Mutating an antibody Fv against a bacterial DUF2283 domain-containing protein

Target sequence: MQITYDREVDALYIRFLKATVTTREVAEGIAVDYAADGRVAGIEILDANKRLKDLEVLRHVVFEETGPDTSTPT

Starting Fv: VH: EVQLEESGGGLVTPGGSLRLSCAASGYTISSYEYSWVRQTPEKRLEWVAFIDEDGDIISYPDTVKGRFTISRDDAKNTLYLQMSSLQSEDTAMYYCTREVRRRFLYWGRGTTLTVSS VL: QAVVTQESALTTSPGETVTLTCRSSTGAVVDSGKANWVQEKPDHLFTGLIGAMNKRMAGVPVRFSGSLIGGKAALTITGAQTEDEAIYFCALLYGNSWVFGGGTKLTVL

The site on this DUF2283 protein combined strands and loops. The strands presented Thr4, Asp6, Ala11, Leu12, Tyr13, Arg15, Glu44 and Leu46, along with the stretch from Thr22 to Glu25, while the loops supplied Glu8, Val9, Lys18, Ala19 and Thr20. In the starting model, an acidic heavy CDR-H2 gathered around target Lys18 and Arg15. The arginine-rich CDR-H3 faced target Asp6, Glu8, Val9, Tyr13 and Glu44, and the light chain reached Thr23 and Leu46.

All structures here were predicted, and each mutation's effect was judged from the modelled interface, with nothing measured in a lab. Residues are numbered sequentially along each chain, without an antibody numbering scheme, and Fv residues are labelled heavy or light. Each mutant was made from, and compared with, the best design up to that point, called the incumbent.

1. Heavy R101M + light A58P gave a much better predicted binder than the starting Fv and became the incumbent. Heavy Arg101, in CDR-H3, had lain against target Tyr13 and Glu44 with its positive charge close to target Arg15. Methionine kept that packing, added Ala11 and removed the like-charge pairing. In CDR-L2, light Ala58 had only grazed target Glu8, whereas proline rested against Val9. Both changes plausibly improved the nonpolar fit, but this mutant alone could not divide the credit between them.

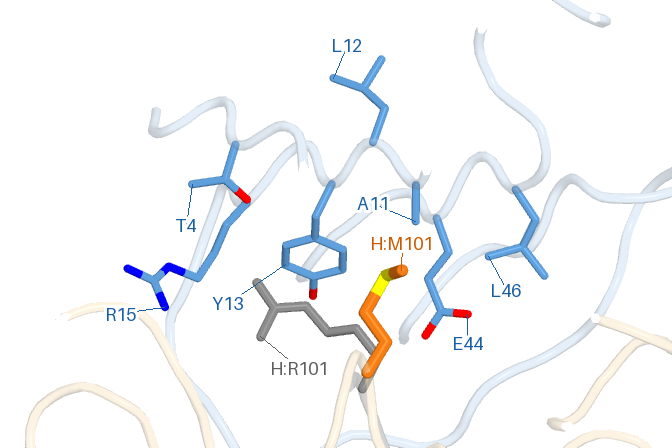
Heavy R101M with target Ala11, Tyr13, Arg15 and Glu44, showing the old side chain in gray, the new one in orange and target residues in blue. These views use one predicted model apiece and draw its polar contacts as dashes; the discussion ignores those that don't recur across predictions.

2. Heavy R103M was computed to be favorable and was carried forward. This CDR-H3 arginine had formed a salt bridge with target Glu44 and leaned on Leu46, while methionine made only glancing contact with Val9 and Leu46. Elsewhere, light Asp31 settled against target Arg24 and lost its like-charge approach to Glu25, and light Pro58 gained contact with Glu8. The methionine's own contacts did not explain the gain. Possibly the salt bridge had not repaid the cost of partly burying a charge beside a leucine.

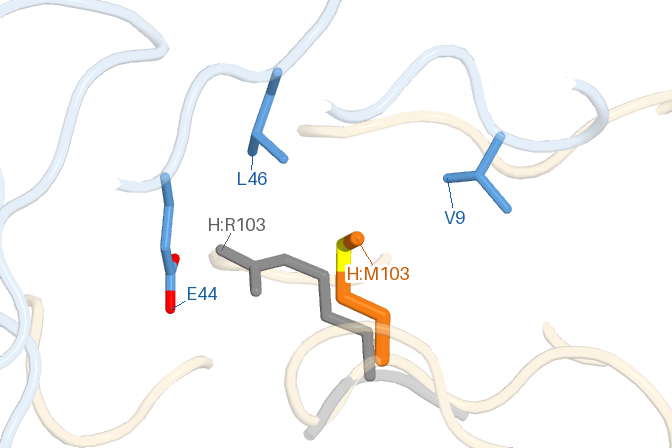
Heavy R103M with target Val9, Glu44 and Leu46.

3. With heavy M101N + light P58A, the Fv became a far poorer predicted binder, and both mutations were dropped. In the incumbent, heavy Met101 had covered target Ala11, Leu12, Tyr13 and Glu44, and light Pro58 had touched Glu8 and Val9. The mutant could not be placed on the target with confidence, so there were no new contacts to interpret. A short, polar asparagine and a small alanine both offer less nonpolar surface, and either or both could have been responsible.

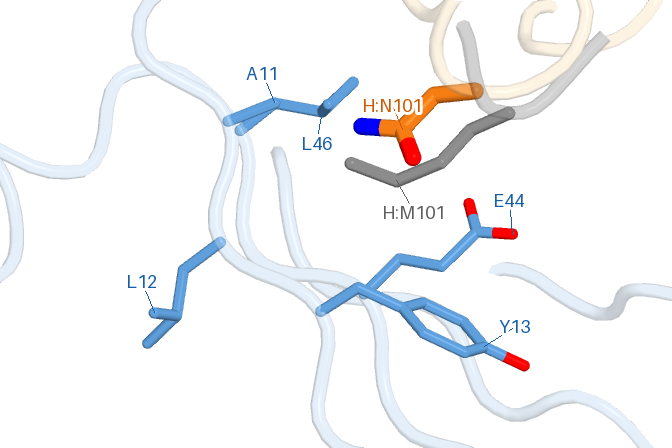
Heavy M101N with target Ala11, Leu12, Tyr13 and Glu44.

4. Heavy Y106W was computed to be roughly neutral, so the incumbent stayed. Heavy Tyr106, at the end of CDR-H3, had hydrogen-bonded to target Glu8 and packed against it. Tryptophan did both as well, and neighboring heavy Leu105 picked up contact with Val9. Each aromatic side chain carries a hydrogen-bond donor suited to a carboxylate, and the larger ring apparently added nothing useful.

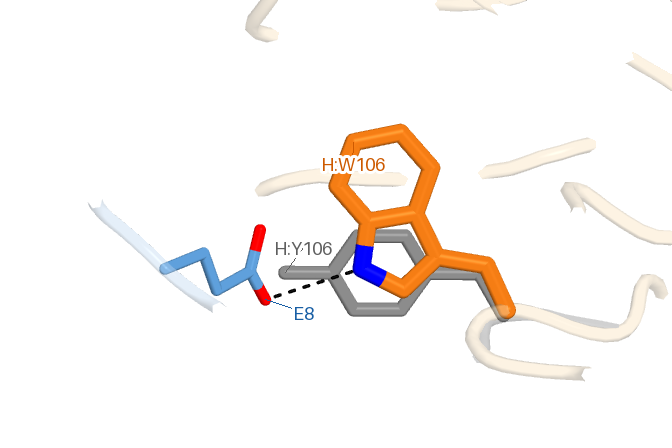
Heavy Y106W with target Glu8.

5. Heavy I57R made a poorer predicted binder and was not kept. The CDR-H2 isoleucine had sat against target Lys18 and Ala19, and arginine still touched both. Light Asp31 also moved back near the like charge of target Glu25. Since the local contacts hardly changed, they offered little explanation. A reasonable guess is that a compact hydrocarbon suited the alanine and the lysine's aliphatic stem better than a flexible, positively charged side chain did.

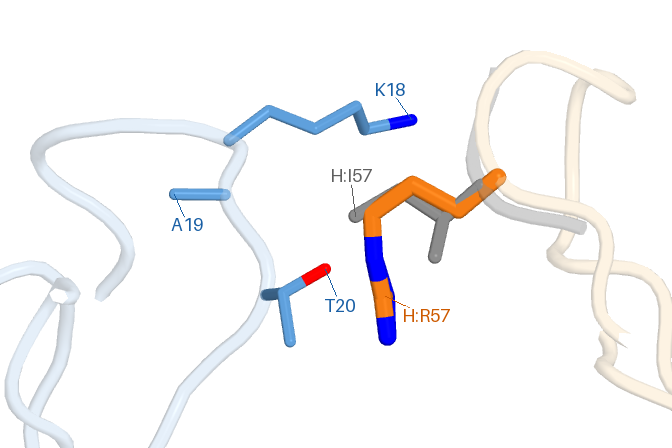
Heavy I57R with target Lys18, Ala19 and Thr20.

6. The reversion heavy M101R was computed to be unfavorable, and methionine remained. Arginine formed salt bridges with target Asp33 and Glu44 and still lay against Tyr13, but it gave up Ala11 and Leu12 and again sat near Arg15. Light Asp31 also lost its contact with target Arg24 and its hydrogen bond to the Glu25 backbone. Because light Pro58 was unchanged, this mutant showed that Met101 contributed in its own right. Nonpolar coverage of this strand seemed to be worth more than the added ion pairs.

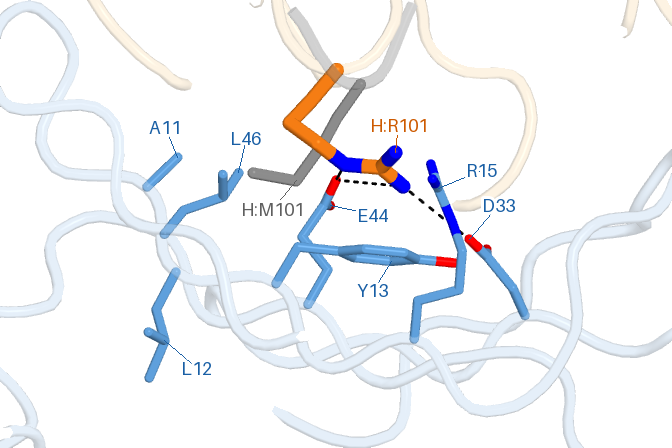
Heavy M101R with target Ala11, Leu12, Tyr13, Arg15, Asp33 and Glu44.

7. A poorer predicted binder came from heavy I57N, which was discarded. Where isoleucine had packed against target Lys18 and Ala19, asparagine only brushed them. Taken with the arginine mutant, this suggested that the position preferred nonpolar bulk, since neither a long charged side chain nor a short polar one could replace it.

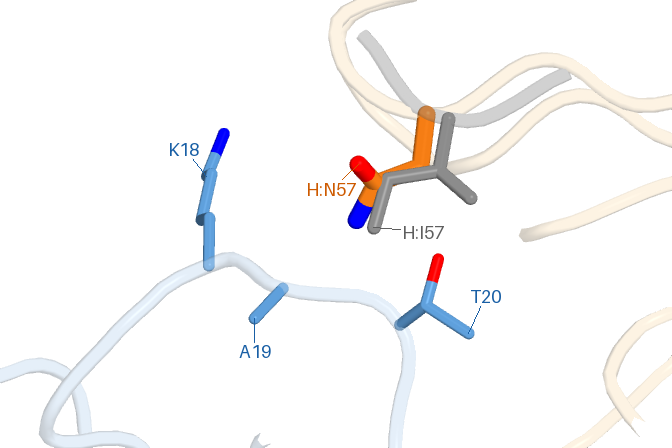
Heavy I57N with target Lys18, Ala19 and Thr20.

8. Heavy Y106R was neither a better nor a poorer predicted binder, and tyrosine was retained. Arginine exchanged the hydrogen bond and ring contact with target Glu8 for a salt bridge to the same residue, while heavy Leu105 again reached Val9. Tyrosine, tryptophan and arginine could all engage this loop glutamate, which may be why the choice mattered so little.

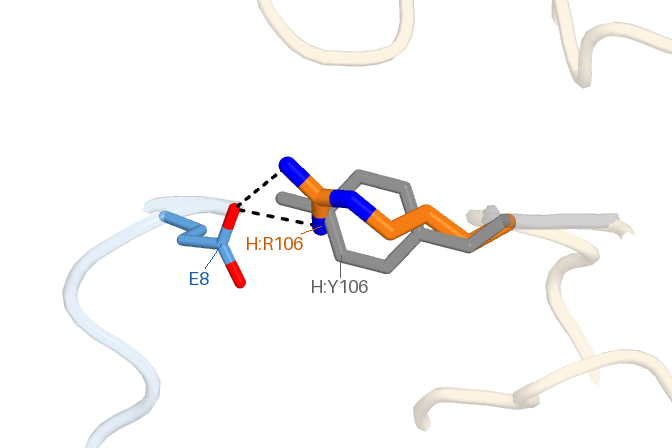
Heavy Y106R with target Glu8.

9. For heavy D56E, the computed effect was negligible, and the incumbent was unchanged. The CDR-H2 aspartate had both packed against target Lys18 and formed a salt bridge with it. The longer glutamate kept only the packing. Heavy Asp52, Glu53 and Asp54 also paired with that lysine, which probably made this particular salt bridge dispensable.

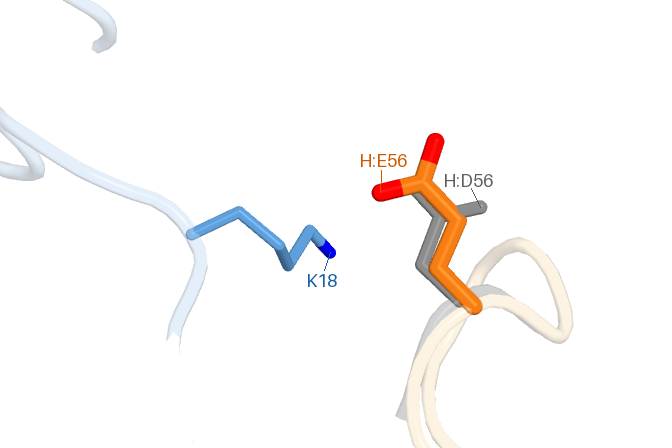
Heavy D56E with target Lys18.

10. Heavy Y32P + heavy D54G came out as an about equally good predicted binder and was not adopted. Heavy Tyr32, in CDR-H1, had just skimmed target Asp6, and proline made no consistent contact. In CDR-H2, replacing Asp54 with glycine removed a salt bridge to target Lys18, and heavy Ile57 also slipped off that lysine. The result again suggested spare capacity in the acidic cluster, although the paired mutations could have offset each other.

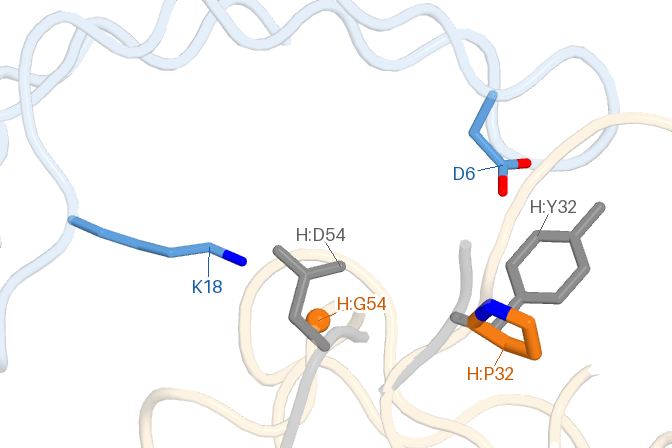
Heavy Y32P + heavy D54G with target Asp6 and Lys18.

11. Heavy V100Y produced a better predicted binder and took over as the incumbent. This CDR-H3 valine had touched target Asp6 and Val9. Tyrosine packed against Asp6 and Ala11 and hydrogen-bonded to the Thr4 side chain and the backbones of Thr4 and Ala11. Heavy Tyr32 also gained packing and a hydrogen bond with target Asp6, though heavy Arg98 lost its salt bridge to Glu8 and light Lys55 left Leu46. The likely advantage was a ring long enough to lie across the strands and bring a hydroxyl to their polar groups.

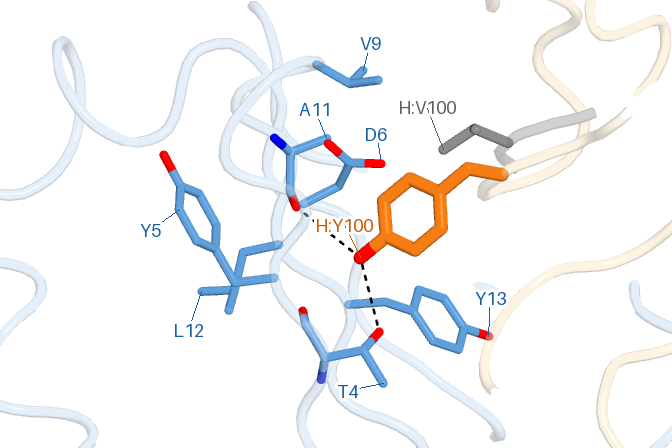
Heavy V100Y with target Thr4, Asp6, Val9 and Ala11.

12. Heavy L105I + light A52G was computed to be strongly unfavorable, and neither mutation was kept. Heavy Leu105, in CDR-H3, had made slight contact with target Glu8, and isoleucine packed against Val9 instead. Light Ala52, in CDR-L2, had grazed target Leu46, and glycine had no lasting contact. Heavy Met101 lost target Leu12 and light Met57 lost Val9, while heavy Asp56 and Arg98 regained salt bridges. These modest shifts did not readily explain so large a drop. Beta branching or a more flexible glycine might have disturbed the loops, but neither was tested alone.

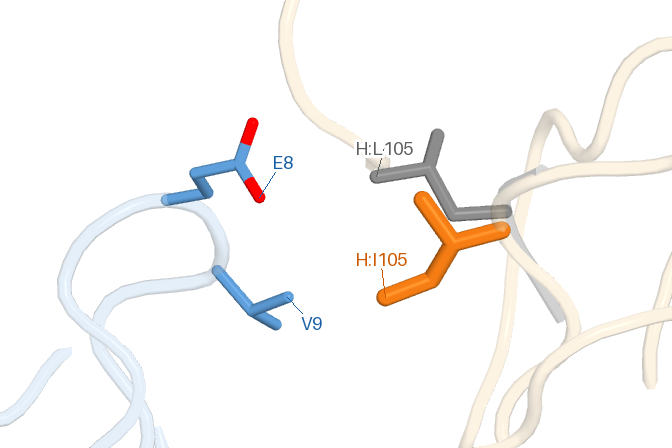
Heavy L105I with target Glu8 and Val9.

13. Heavy Y100H was a much poorer predicted binder, so tyrosine stayed. Histidine touched and hydrogen-bonded to target Asp6 but lost the tyrosine's links to Thr4 and Ala11. Heavy Tyr32 and Arg98 both let go of Asp6, with the arginine pairing with Glu8 instead. An aromatic ring with hydrogen-bonding ability was apparently not enough. Like valine, histidine seemed too short to reach the groups that the tyrosine had engaged.

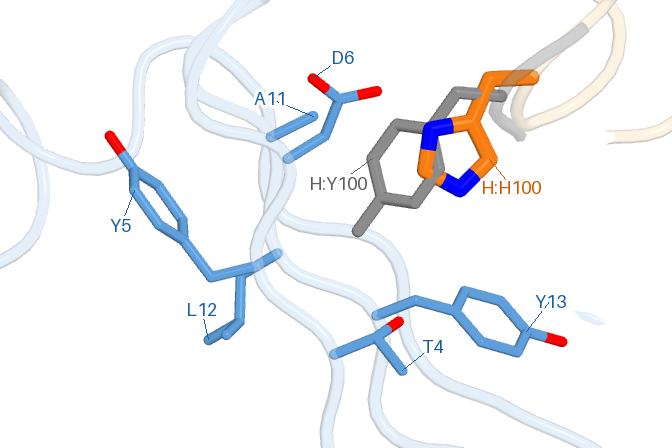
Heavy Y100H with target Thr4, Asp6 and Ala11.

14. The computed effect of heavy M101F was highly unfavorable, and the incumbent held. Of the methionine's contacts with target Ala11, Leu12, Tyr13 and Glu44, phenylalanine preserved only Tyr13. Heavy Arg98 switched from target Asp6 to Glu8, and light Ser32 lost a hydrogen bond to the Thr23 backbone. Hydrophobicity alone therefore did not account for this position. Considering arginine, asparagine and phenylalanine together, the spot appeared to suit a side chain that was long, flexible and uncharged.

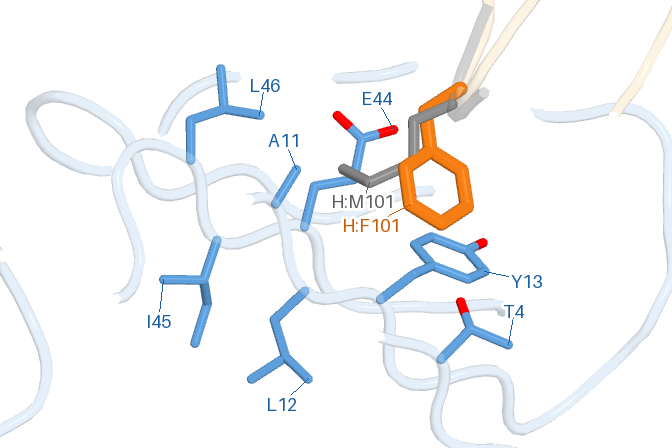
Heavy M101F with target Ala11, Leu12, Tyr13 and Glu44.

15. Light S32I gave a poorer predicted binder and was set aside. The CDR-L1 serine had hydrogen-bonded to the backbone of target Thr23 through both its side chain and its main chain. Isoleucine made no persistent contact, and adjacent light Asp31 lost its hold on target Glu25. A bulky side chain without a hydroxyl probably kept the loop from approaching this strand closely.

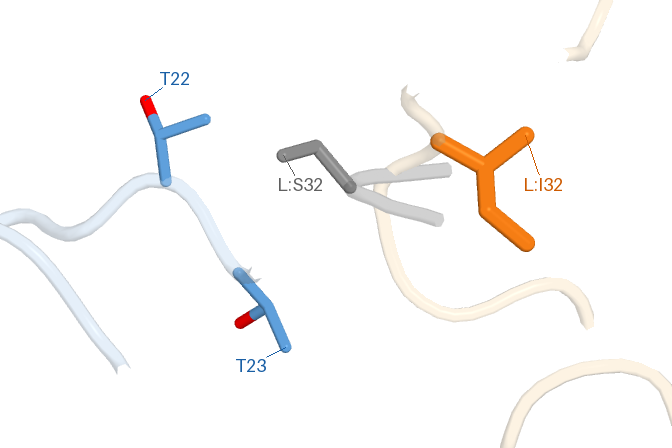
Light S32I with target Thr22 and Thr23.

16. Heavy E53D was computed to be essentially neutral and was not carried forward. In CDR-H2, the shorter aspartate kept the glutamate's salt bridges to target Arg15 and Lys18. Light Ser32 lost a hydrogen bond to the Thr23 backbone, with no evident cost. Either acid seemed able to reach these long, flexible basic side chains.

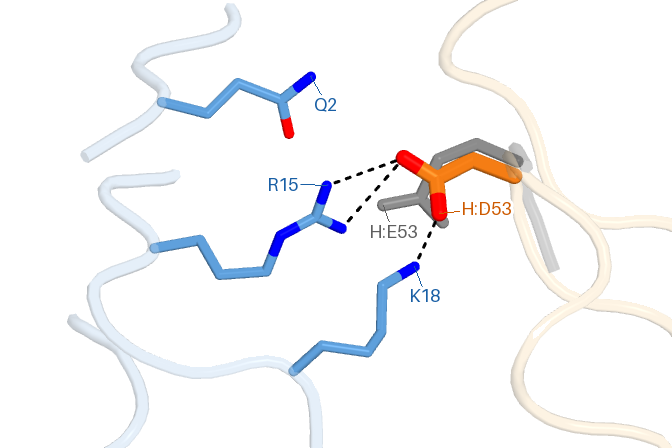
Heavy E53D with target Arg15 and Lys18.

The best design overall was mutant 11, carrying heavy V100Y + heavy R101M + heavy R103M + light A58P. It was a much better predicted binder than the starting Fv, and its interface was modelled with confidence.

Final Fv: VH: EVQLEESGGGLVTPGGSLRLSCAASGYTISSYEYSWVRQTPEKRLEWVAFIDEDGDIISYPDTVKGRFTISRDDAKNTLYLQMSSLQSEDTAMYYCTREYMRMFLYWGRGTTLTVSS VL: QAVVTQESALTTSPGETVTLTCRSSTGAVVDSGKANWVQEKPDHLFTGLIGAMNKRMPGVPVRFSGSLIGGKAALTITGAQTEDEAIYFCALLYGNSWVFGGGTKLTVL

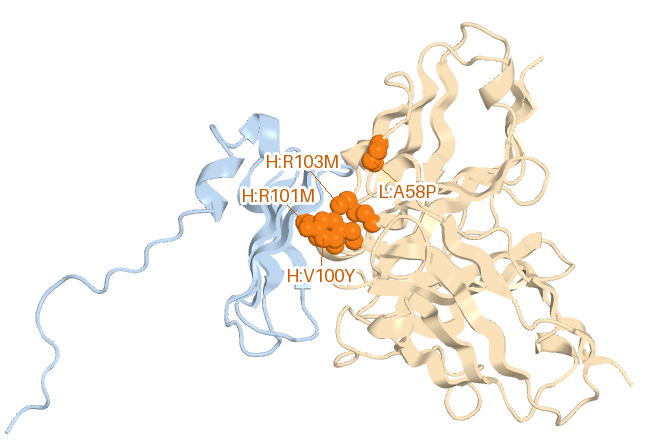
The whole final complex, with the target in pale blue, the Fv in pale orange and side chains that differ from the start as orange spheres.

For this target, the predictions favored a CDR-H3 that covered the strands with well-fitted, uncharged side chains. Heavy position 100 did best with tyrosine, reaching target Thr4 and Ala11, and heavy 101 with methionine, spread over Ala11, Leu12, Tyr13 and Glu44. Methionine was also preferred to arginine at heavy 103, beside target Leu46. Around that core, the models favored nonpolar isoleucine at heavy 57 against target Lys18 and Ala19, and a small serine at light 32 along the Thr23 backbone. Light Pro58 lay against target Glu8 and Val9, though its contribution was never isolated.

The charged contacts were more forgiving. Heavy 53 and 56 accepted either acid near target Lys18, and heavy 106 accepted tyrosine, tryptophan or arginine opposite Glu8. The predictions argued against histidine at heavy 100, phenylalanine at heavy 101, polar or charged replacements at heavy 57, isoleucine at light 32, and the pairs heavy L105I + light A52G and heavy M101N + light P58A. They also argued against arginine at heavy 101 or 103, even though it formed a salt bridge with target Glu44 from either position.